User: The target is a redoxin family protein from Flavobacterium.

Target sequence: MKKRILLTGINILCVITLFTNCKNDISKPNIVKITPEKYLNIKNKINKKTIIHFWFSYCSPCIKDFPELLKISKENNIDIINISSDKSDSKMQDNLEKVMSKLNVKDCYIIDYDNLYPNGTKYMDILGDFAKKIKLKEYTNPYYILIDESGKTIIATEEIEKLKKEIK

Starting minibinder: SKSAEKLIKSLKRFIHQAMAEMQREPNKKRRRELRRMIIFLLQMLIYYEDKIENSDDDDDDDDADDVIEIILEAADELQEFLDSN

Co-folded model of the target and the binder:
Amino acid sequence: MKKRILLTGINILCVITLFTNCKNDISKPNIVKITPEKYLNIKNKINKKTIIHFWFSYCSPCIKDFPELLKISKENNIDIINISSDKSDSKMQDNLEKVMSKLNVKDCYIIDYDNLYPNGTKYMDILGDFAKKIKLKEYTNPYYILIDESGKTIIATEEIEKLKKEIK
Amino acid sequence: SKSAEKLIKSLKRFIHQAMAEMQREPNKKRRRELRRMIIFLLQMLIYYEDKIENSDDDDDDDDADDVIEIILEAADELQEFLDSN
Repeated sequence: MKKRILLTGINILCVITLFTNCKNDISKPNIVKITPEKYLNIKNKINKKTIIHFWFSYCSPCIKDFPELLKISKENNIDIINISSDKSDSKMQDNLEKVMSKLNVKDCYIIDYDNLYPNGTKYMDILGDFAKKIKLKEYTNPYYILIDESGKTIIATEEIEKLKKEIK
Repeated sequence: SKSAEKLIKSLKRFIHQAMAEMQREPNKKRRRELRRMIIFLLQMLIYYEDKIENSDDDDDDDDADDVIEIILEAADELQEFLDSN
């Protein structure tokens, strides 16, 4: 009697779980909010060759160069950490999702706009403060920081051609 | 869209004025912030120009309206920064 009850309960839970997992399997770009502190923690823990990539979804040169960046990553076994300056929870984030889908980019961080700053703080002030707190002298787009397996910065550049030369 | 062309010209004049203010800015940190804001606005404007010149689709027109709202807000923020000395 105890075994029959358990089998019935397990079957019901499996069906519910399968339907939930099917919704979660719908292909949608993964966008995660990032603070300056989270950025510094991620950067300090890098232990394999990585490109930190700053961009936003309205940056035409960023979009143009993204396929070549993806090719560089694949051919050289280099990880990419994408960080978007699109305004979170806005029409800019909606466009970020659209552009990521078109480019087949699965993962991107977005600057944490709402949780760090008082209501009414200007978007451009948030970008300036983020750049200051992560010690980026200029927050440009596109921008590439190549970091080696020891966590050492090899190059920081606006130019994908300089990034390419440094890799090969 | 004649009104879009007038708006683009007005924004380009504003950007040129802001660039002149940046070049005259003696404070290095403030000049760097001006440069960042100006470049963002310029990149948004280039995107907007491309959207309206290469689009015949009504859905693209709605996206262009969203872009112009972002541009105008950024322009207002830049003007406030210029005024804030």

Expert: All structures and binding outcomes here come from computational prediction, and none has been measured in an experiment.

User: What does I70V, in the binder's third helix, do in the first round?

Expert: It gives a predicted loss, so the starting design remains the template. I70 rests against the target's Y58 and M92, while valine, a carbon shorter, reaches only M92. The binder's F40 also loses M92, which suggests looser packing across this hydrophobic patch.

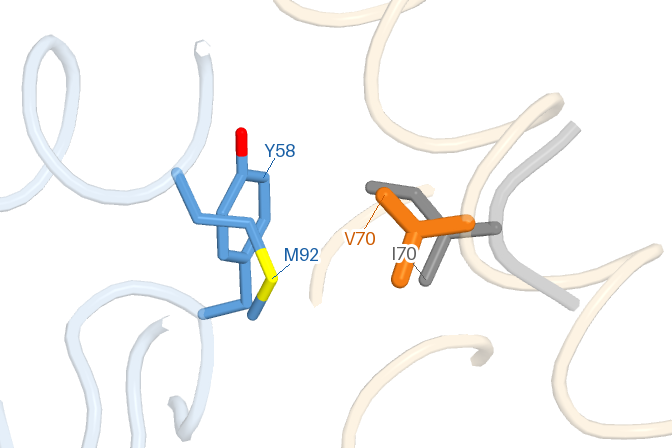
I70V beside target Y58 and M92, with the old side chain in gray, the new one in orange and target residues in blue. Each close-up shows one of several predicted models, with close polar atoms joined by dashes; the text counts only contacts that most of the models share.

User: And D50E, in the second helix?

Expert: Predicted affinity rises, and this becomes the template. D50 has no consistent contact with the target, whereas E50 forms a hydrogen bond to its S60 and a salt bridge with its K64. The extra methylene probably brings the same negative charge within reach of both.

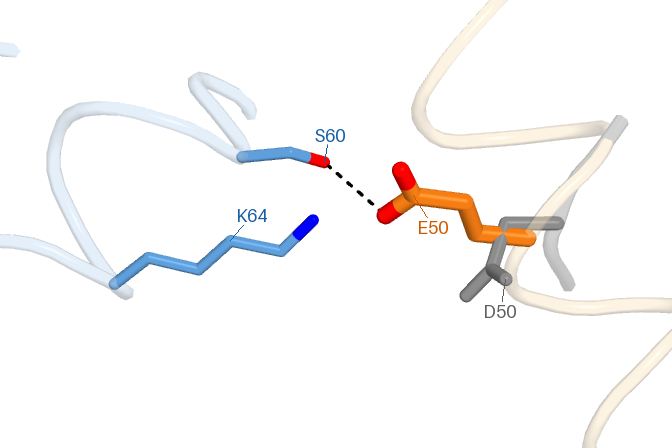
D50E with target S60 and K64.

User: What happens with V67A, in the third helix?

Expert: The ranking is about level, and the template stays. Alanine touches the target's Y58 just as valine does, so a small nonpolar side chain seems sufficient here.

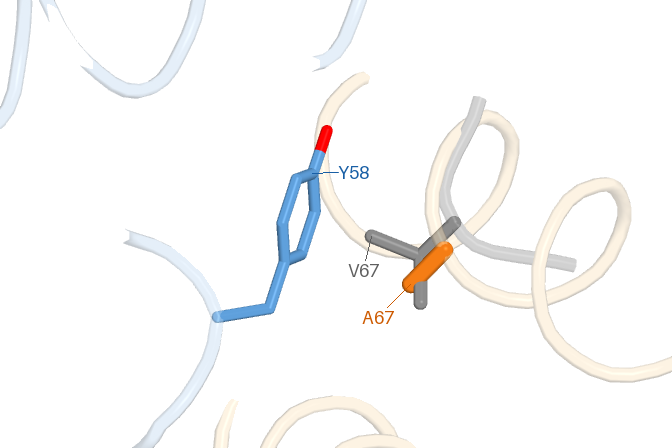
V67A next to target Y58.

User: How about D66P, one residue earlier?

Expert: It brings a large predicted loss. D66 lies against the target's K91 and forms a salt bridge with it. With proline, no reliable binding arrangement emerges, so there are no new contacts to compare. Proline lacks a backbone amide hydrogen and may distort the third helix.

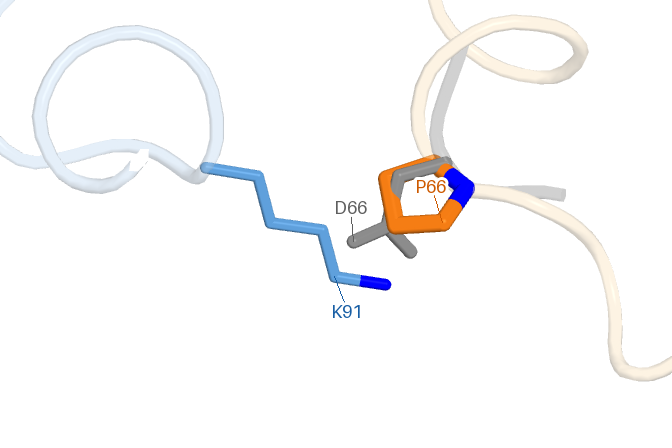
D66P with target K91.

User: What about D66T at the same position?

Expert: Predicted affinity hardly moves, and D66 is kept. Threonine still leans on the target's K91 without the salt bridge, and the binder's F40 loses contact with M92. The charge therefore looks dispensable, which points to the backbone as proline's problem.

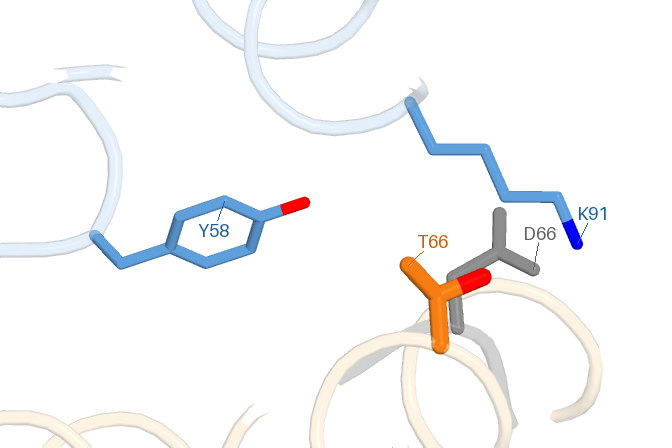
D66T near target Y58 and K91.

User: How does R36Y, in the second helix, compare?

Expert: It ranks lower than the template. R36 lies along the target's L127 and G128, while tyrosine keeps G128 and trades L127 for Y139. A rigid ring may follow this surface less well than arginine's flexible chain.

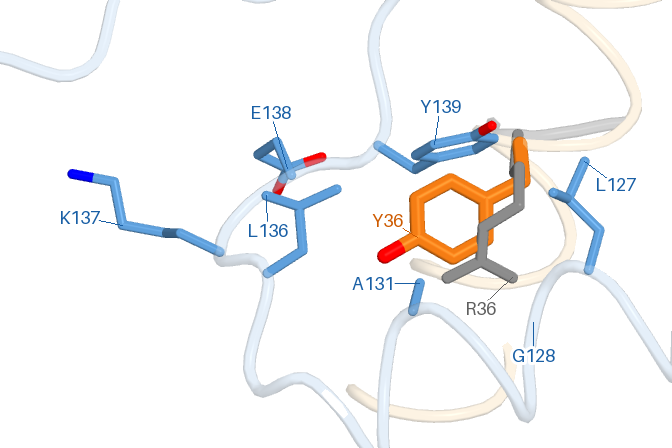
R36Y among target residues including L127, G128 and Y139.

User: What does I70V do now that the template carries E50?

Expert: Predicted affinity falls sharply. Valine retains the target's Y58 and M92 this time, and the binder's Y47 picks up I63, but E50 loses its salt bridge with K64. The binder's E33 and K51 also come close to like charges, the target's D125 and K102. The smaller side chain may let the binder settle into a less favorable position.

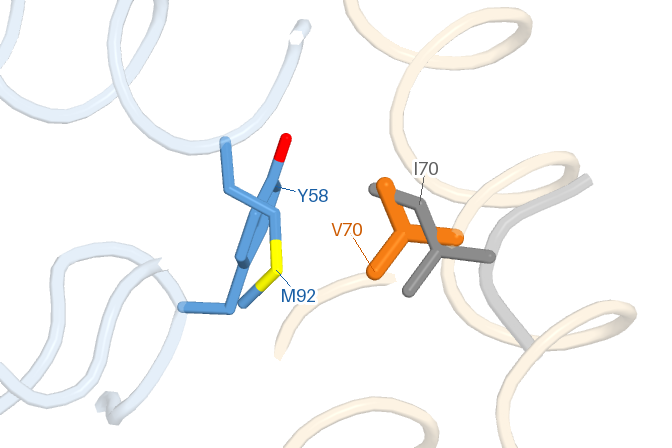
I70V with target Y58 and M92.

User: And R36F?

Expert: This mutation is predicted to destabilize the complex greatly. Phenylalanine keeps the target's L127 but exchanges G128 for Y139. As with tyrosine, reaching Y139 apparently fails to make up for losing a long, polar, positively charged side chain.

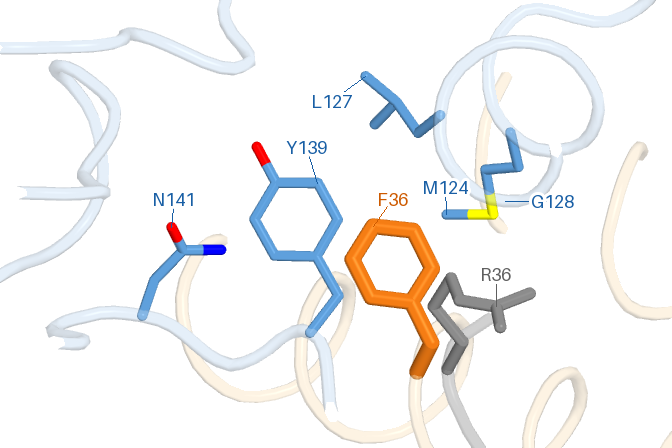
R36F with nearby target residues, including L127, G128 and Y139.

User: What comes of M37Y, next along the second helix?

Expert: The result is a predicted gain, and Y37 joins the template. Both side chains sit against the target's M124, and the binder's E77 actually loses its hydrogen bond to that residue's backbone. The contacts alone don't explain the gain, though aromatic rings often pack well against methionine.

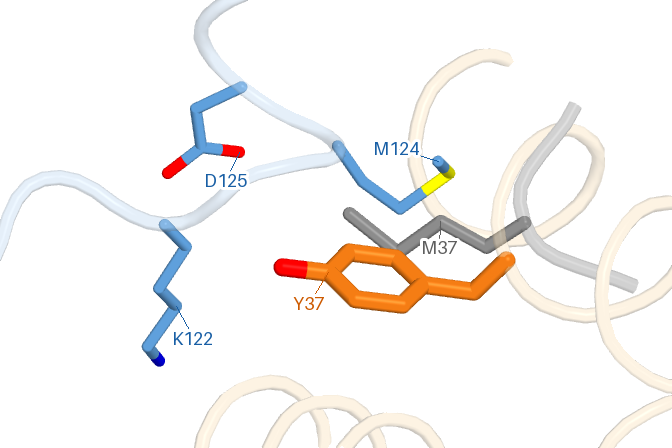
M37Y beside target K122, M124 and D125.

User: What about E33R, a turn earlier in that helix?

Expert: It is predicted to stabilize the complex and is carried forward. E33 has no lasting target contact, while R33 forms a salt bridge with the target's D125. Reversing the charge plausibly replaces an unsuitable neighbor for that aspartate with a complementary one.

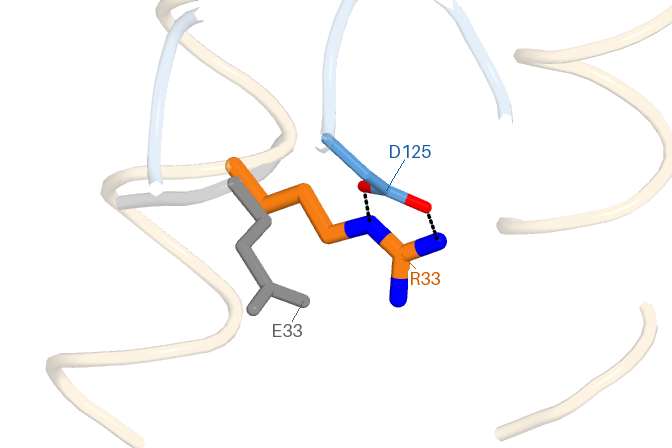
E33R with target D125.

User: How does I70V fare with Y37 and R33 in place?

Expert: It ranks lower again, so I70 stays. Valine still touches the target's Y58 and M92, and the binder's Q43, M44 and I46 gain contacts with C59, F56 and S60, respectively. However, the binder's F40 loses M92, and its R36 loses both G128 and a hydrogen bond to the M124 backbone. Across these templates, isoleucine's extra bulk seems to help seat the wider interface.

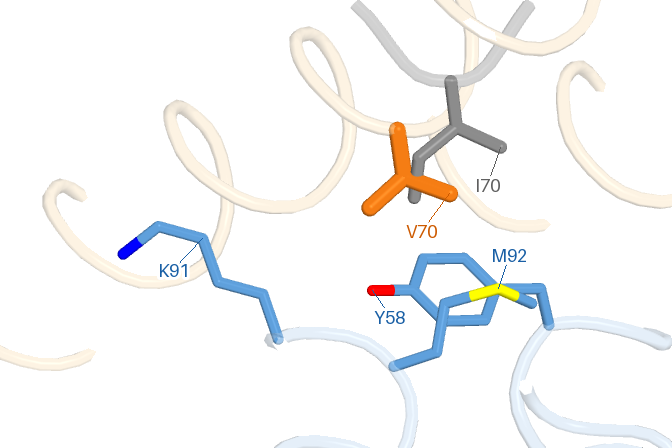
I70V near target Y58, K91 and M92.

User: And R36F on this template?

Expert: The predicted loss is again large. Here R36 touches the target's M124 and G128 and donates a hydrogen bond to the M124 backbone, which a phenyl ring cannot do. F36 contacts G128 and Y139 instead. The binder's R32 gains a hydrogen bond to the L136 backbone and R33 packs against D125, but these apparently do not compensate.

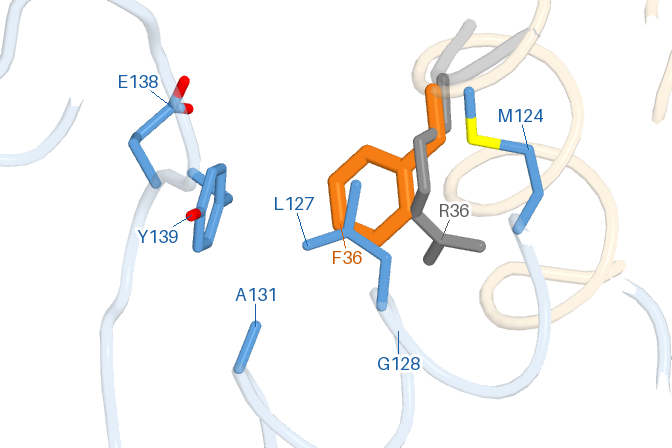
R36F among target residues including M124, G128 and Y139.

User: What does Y37H do?

Expert: It ranks about the same, and the template keeps tyrosine. Histidine also rests on the target's M124. Elsewhere in the binder, R33 gains packing with D125, while I70 loses M92 and E77 loses K122. Either ring seems to suit this spot, so tyrosine's hydroxyl is probably not essential.

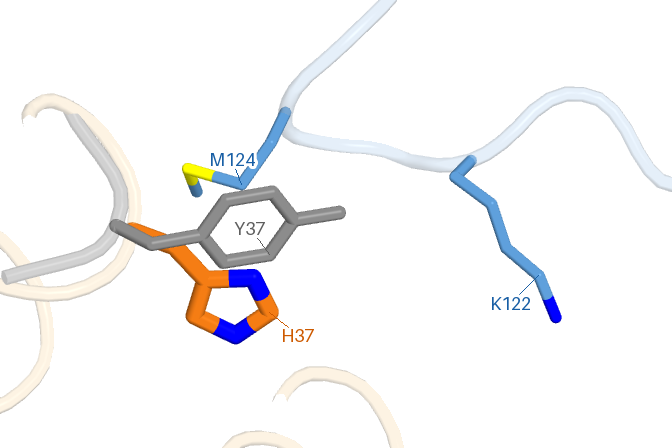
Y37H with target K122 and M124.

User: How about Y47V, further along the second helix?

Expert: Predicted affinity falls, and Y47 is retained. Both residues contact the target's Y58, so a change of partner does not account for it. Valine probably covers less of that ring, and its branching near the backbone is also less suited to a helix.

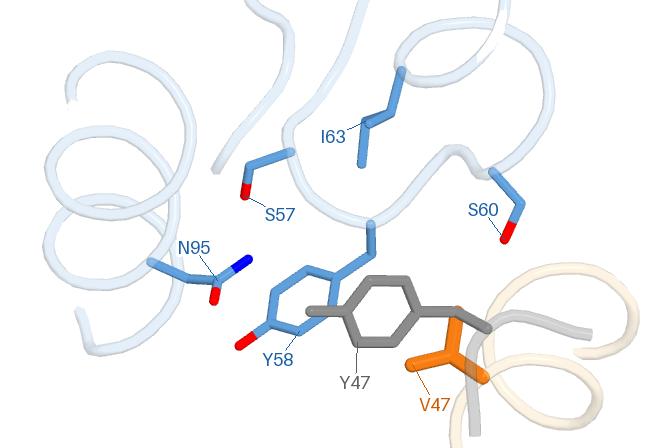
Y47V with target Y58 and surrounding residues.

User: What happens with R33Q?

Expert: There is no clear predicted change, so R33 stays. Glutamine replaces the salt bridge to the target's D125 with a hydrogen bond. It also touches M124 and bonds to its backbone, while the binder's R36 loses that backbone bond. A neutral hydrogen bond donor thus seems to serve about as well as a positive charge.

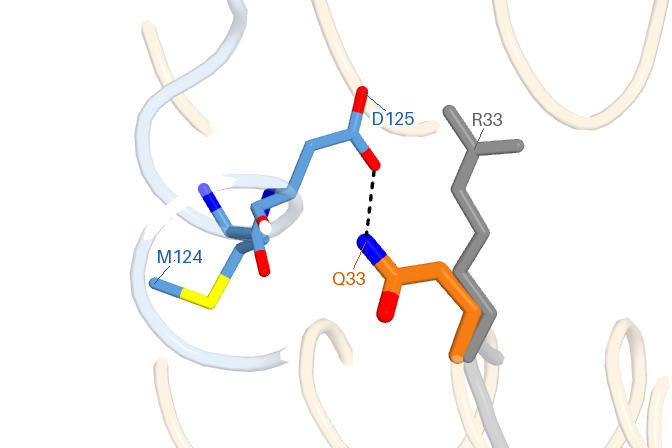
R33Q beside target M124 and D125.

User: And F40D, in the middle of the second helix?

Expert: It ranks far lower and is not adopted. F40 nestles among the target's F56, M92, Y123 and M124, whereas the aspartate variant has no dependable predicted binding mode. Removing the ring and placing a charge among these hydrophobic side chains is likely very costly.

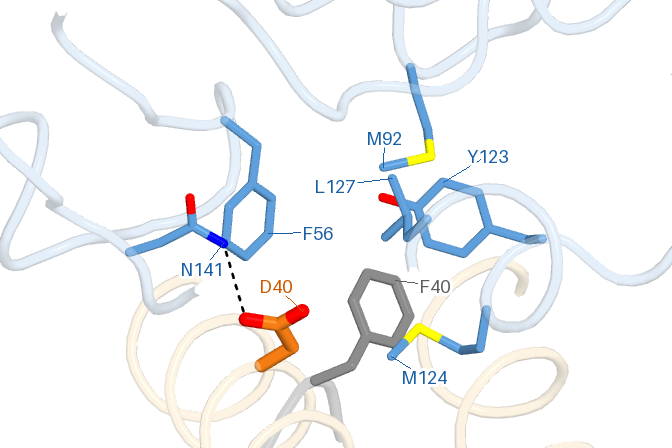
F40D with target residues including F56, M92, Y123 and M124.

User: What about I46V, in the same helix?

Expert: Predicted affinity is essentially unchanged, and the template stays. Isoleucine and valine both only graze the target's S60, so trimming this side chain probably removes little from the interface.

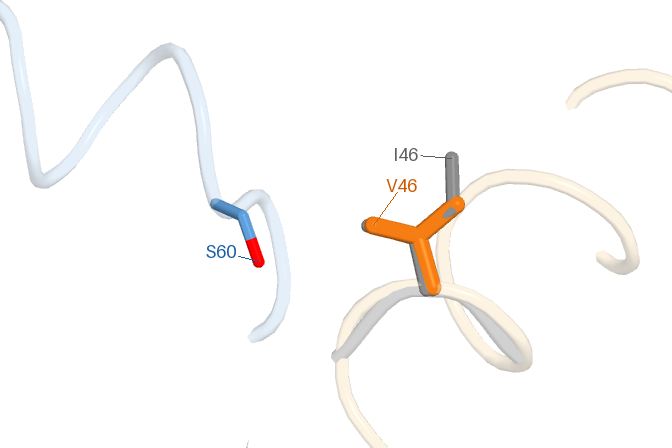
I46V near target S60.

User: Which design is best overall, and what does this target want from a binder?

Expert: The best carries D50E, M37Y and E33R. It ranks far higher than the starting design, and its interface is predicted with confidence.

Final sequence: SKSAEKLIKSLKRFIHQAMAEMQREPNKKRRRRLRRYIIFLLQMLIYYEEKIENSDDDDDDDDADDVIEIILEAADELQEFLDSN

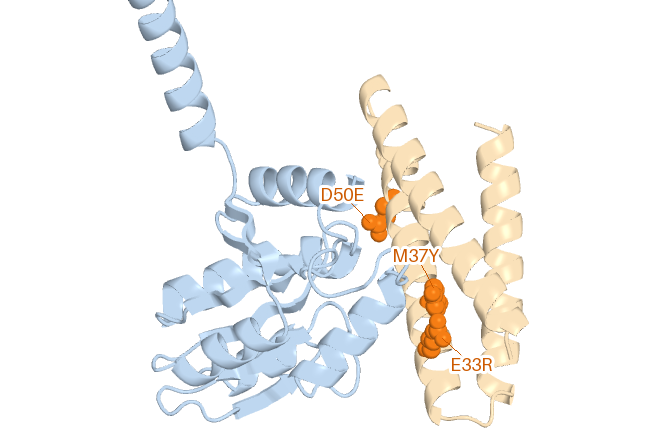
The whole final complex, with the target in pale blue, the binder in pale orange and side chains that differ from the start as orange spheres.

The predictions favor a hydrophobic center built from the binder's second and third helices. F40 fits among the target's F56, M92, Y123 and M124, I70 spans Y58 and M92, and Y47 supplies a large ring against Y58. At binder position 37, tyrosine or histidine suits the target's M124.

Around that center, they favor polar side chains with enough reach: glutamate at binder position 50 for the target's S60 and K64, arginine or glutamine at 33 for D125, and arginine at 36 along the M124 to G128 stretch. The binder's D63, E69 and E80 also pair with the target's K98, K91 and K122, though no round tests their contribution.

Valine at binder position 46, threonine at 66 and alanine at 67 are each tolerated. The predictions argue against aspartate at 40, proline at 66, tyrosine or phenylalanine at 36, and shrinking 47 or 70 to valine.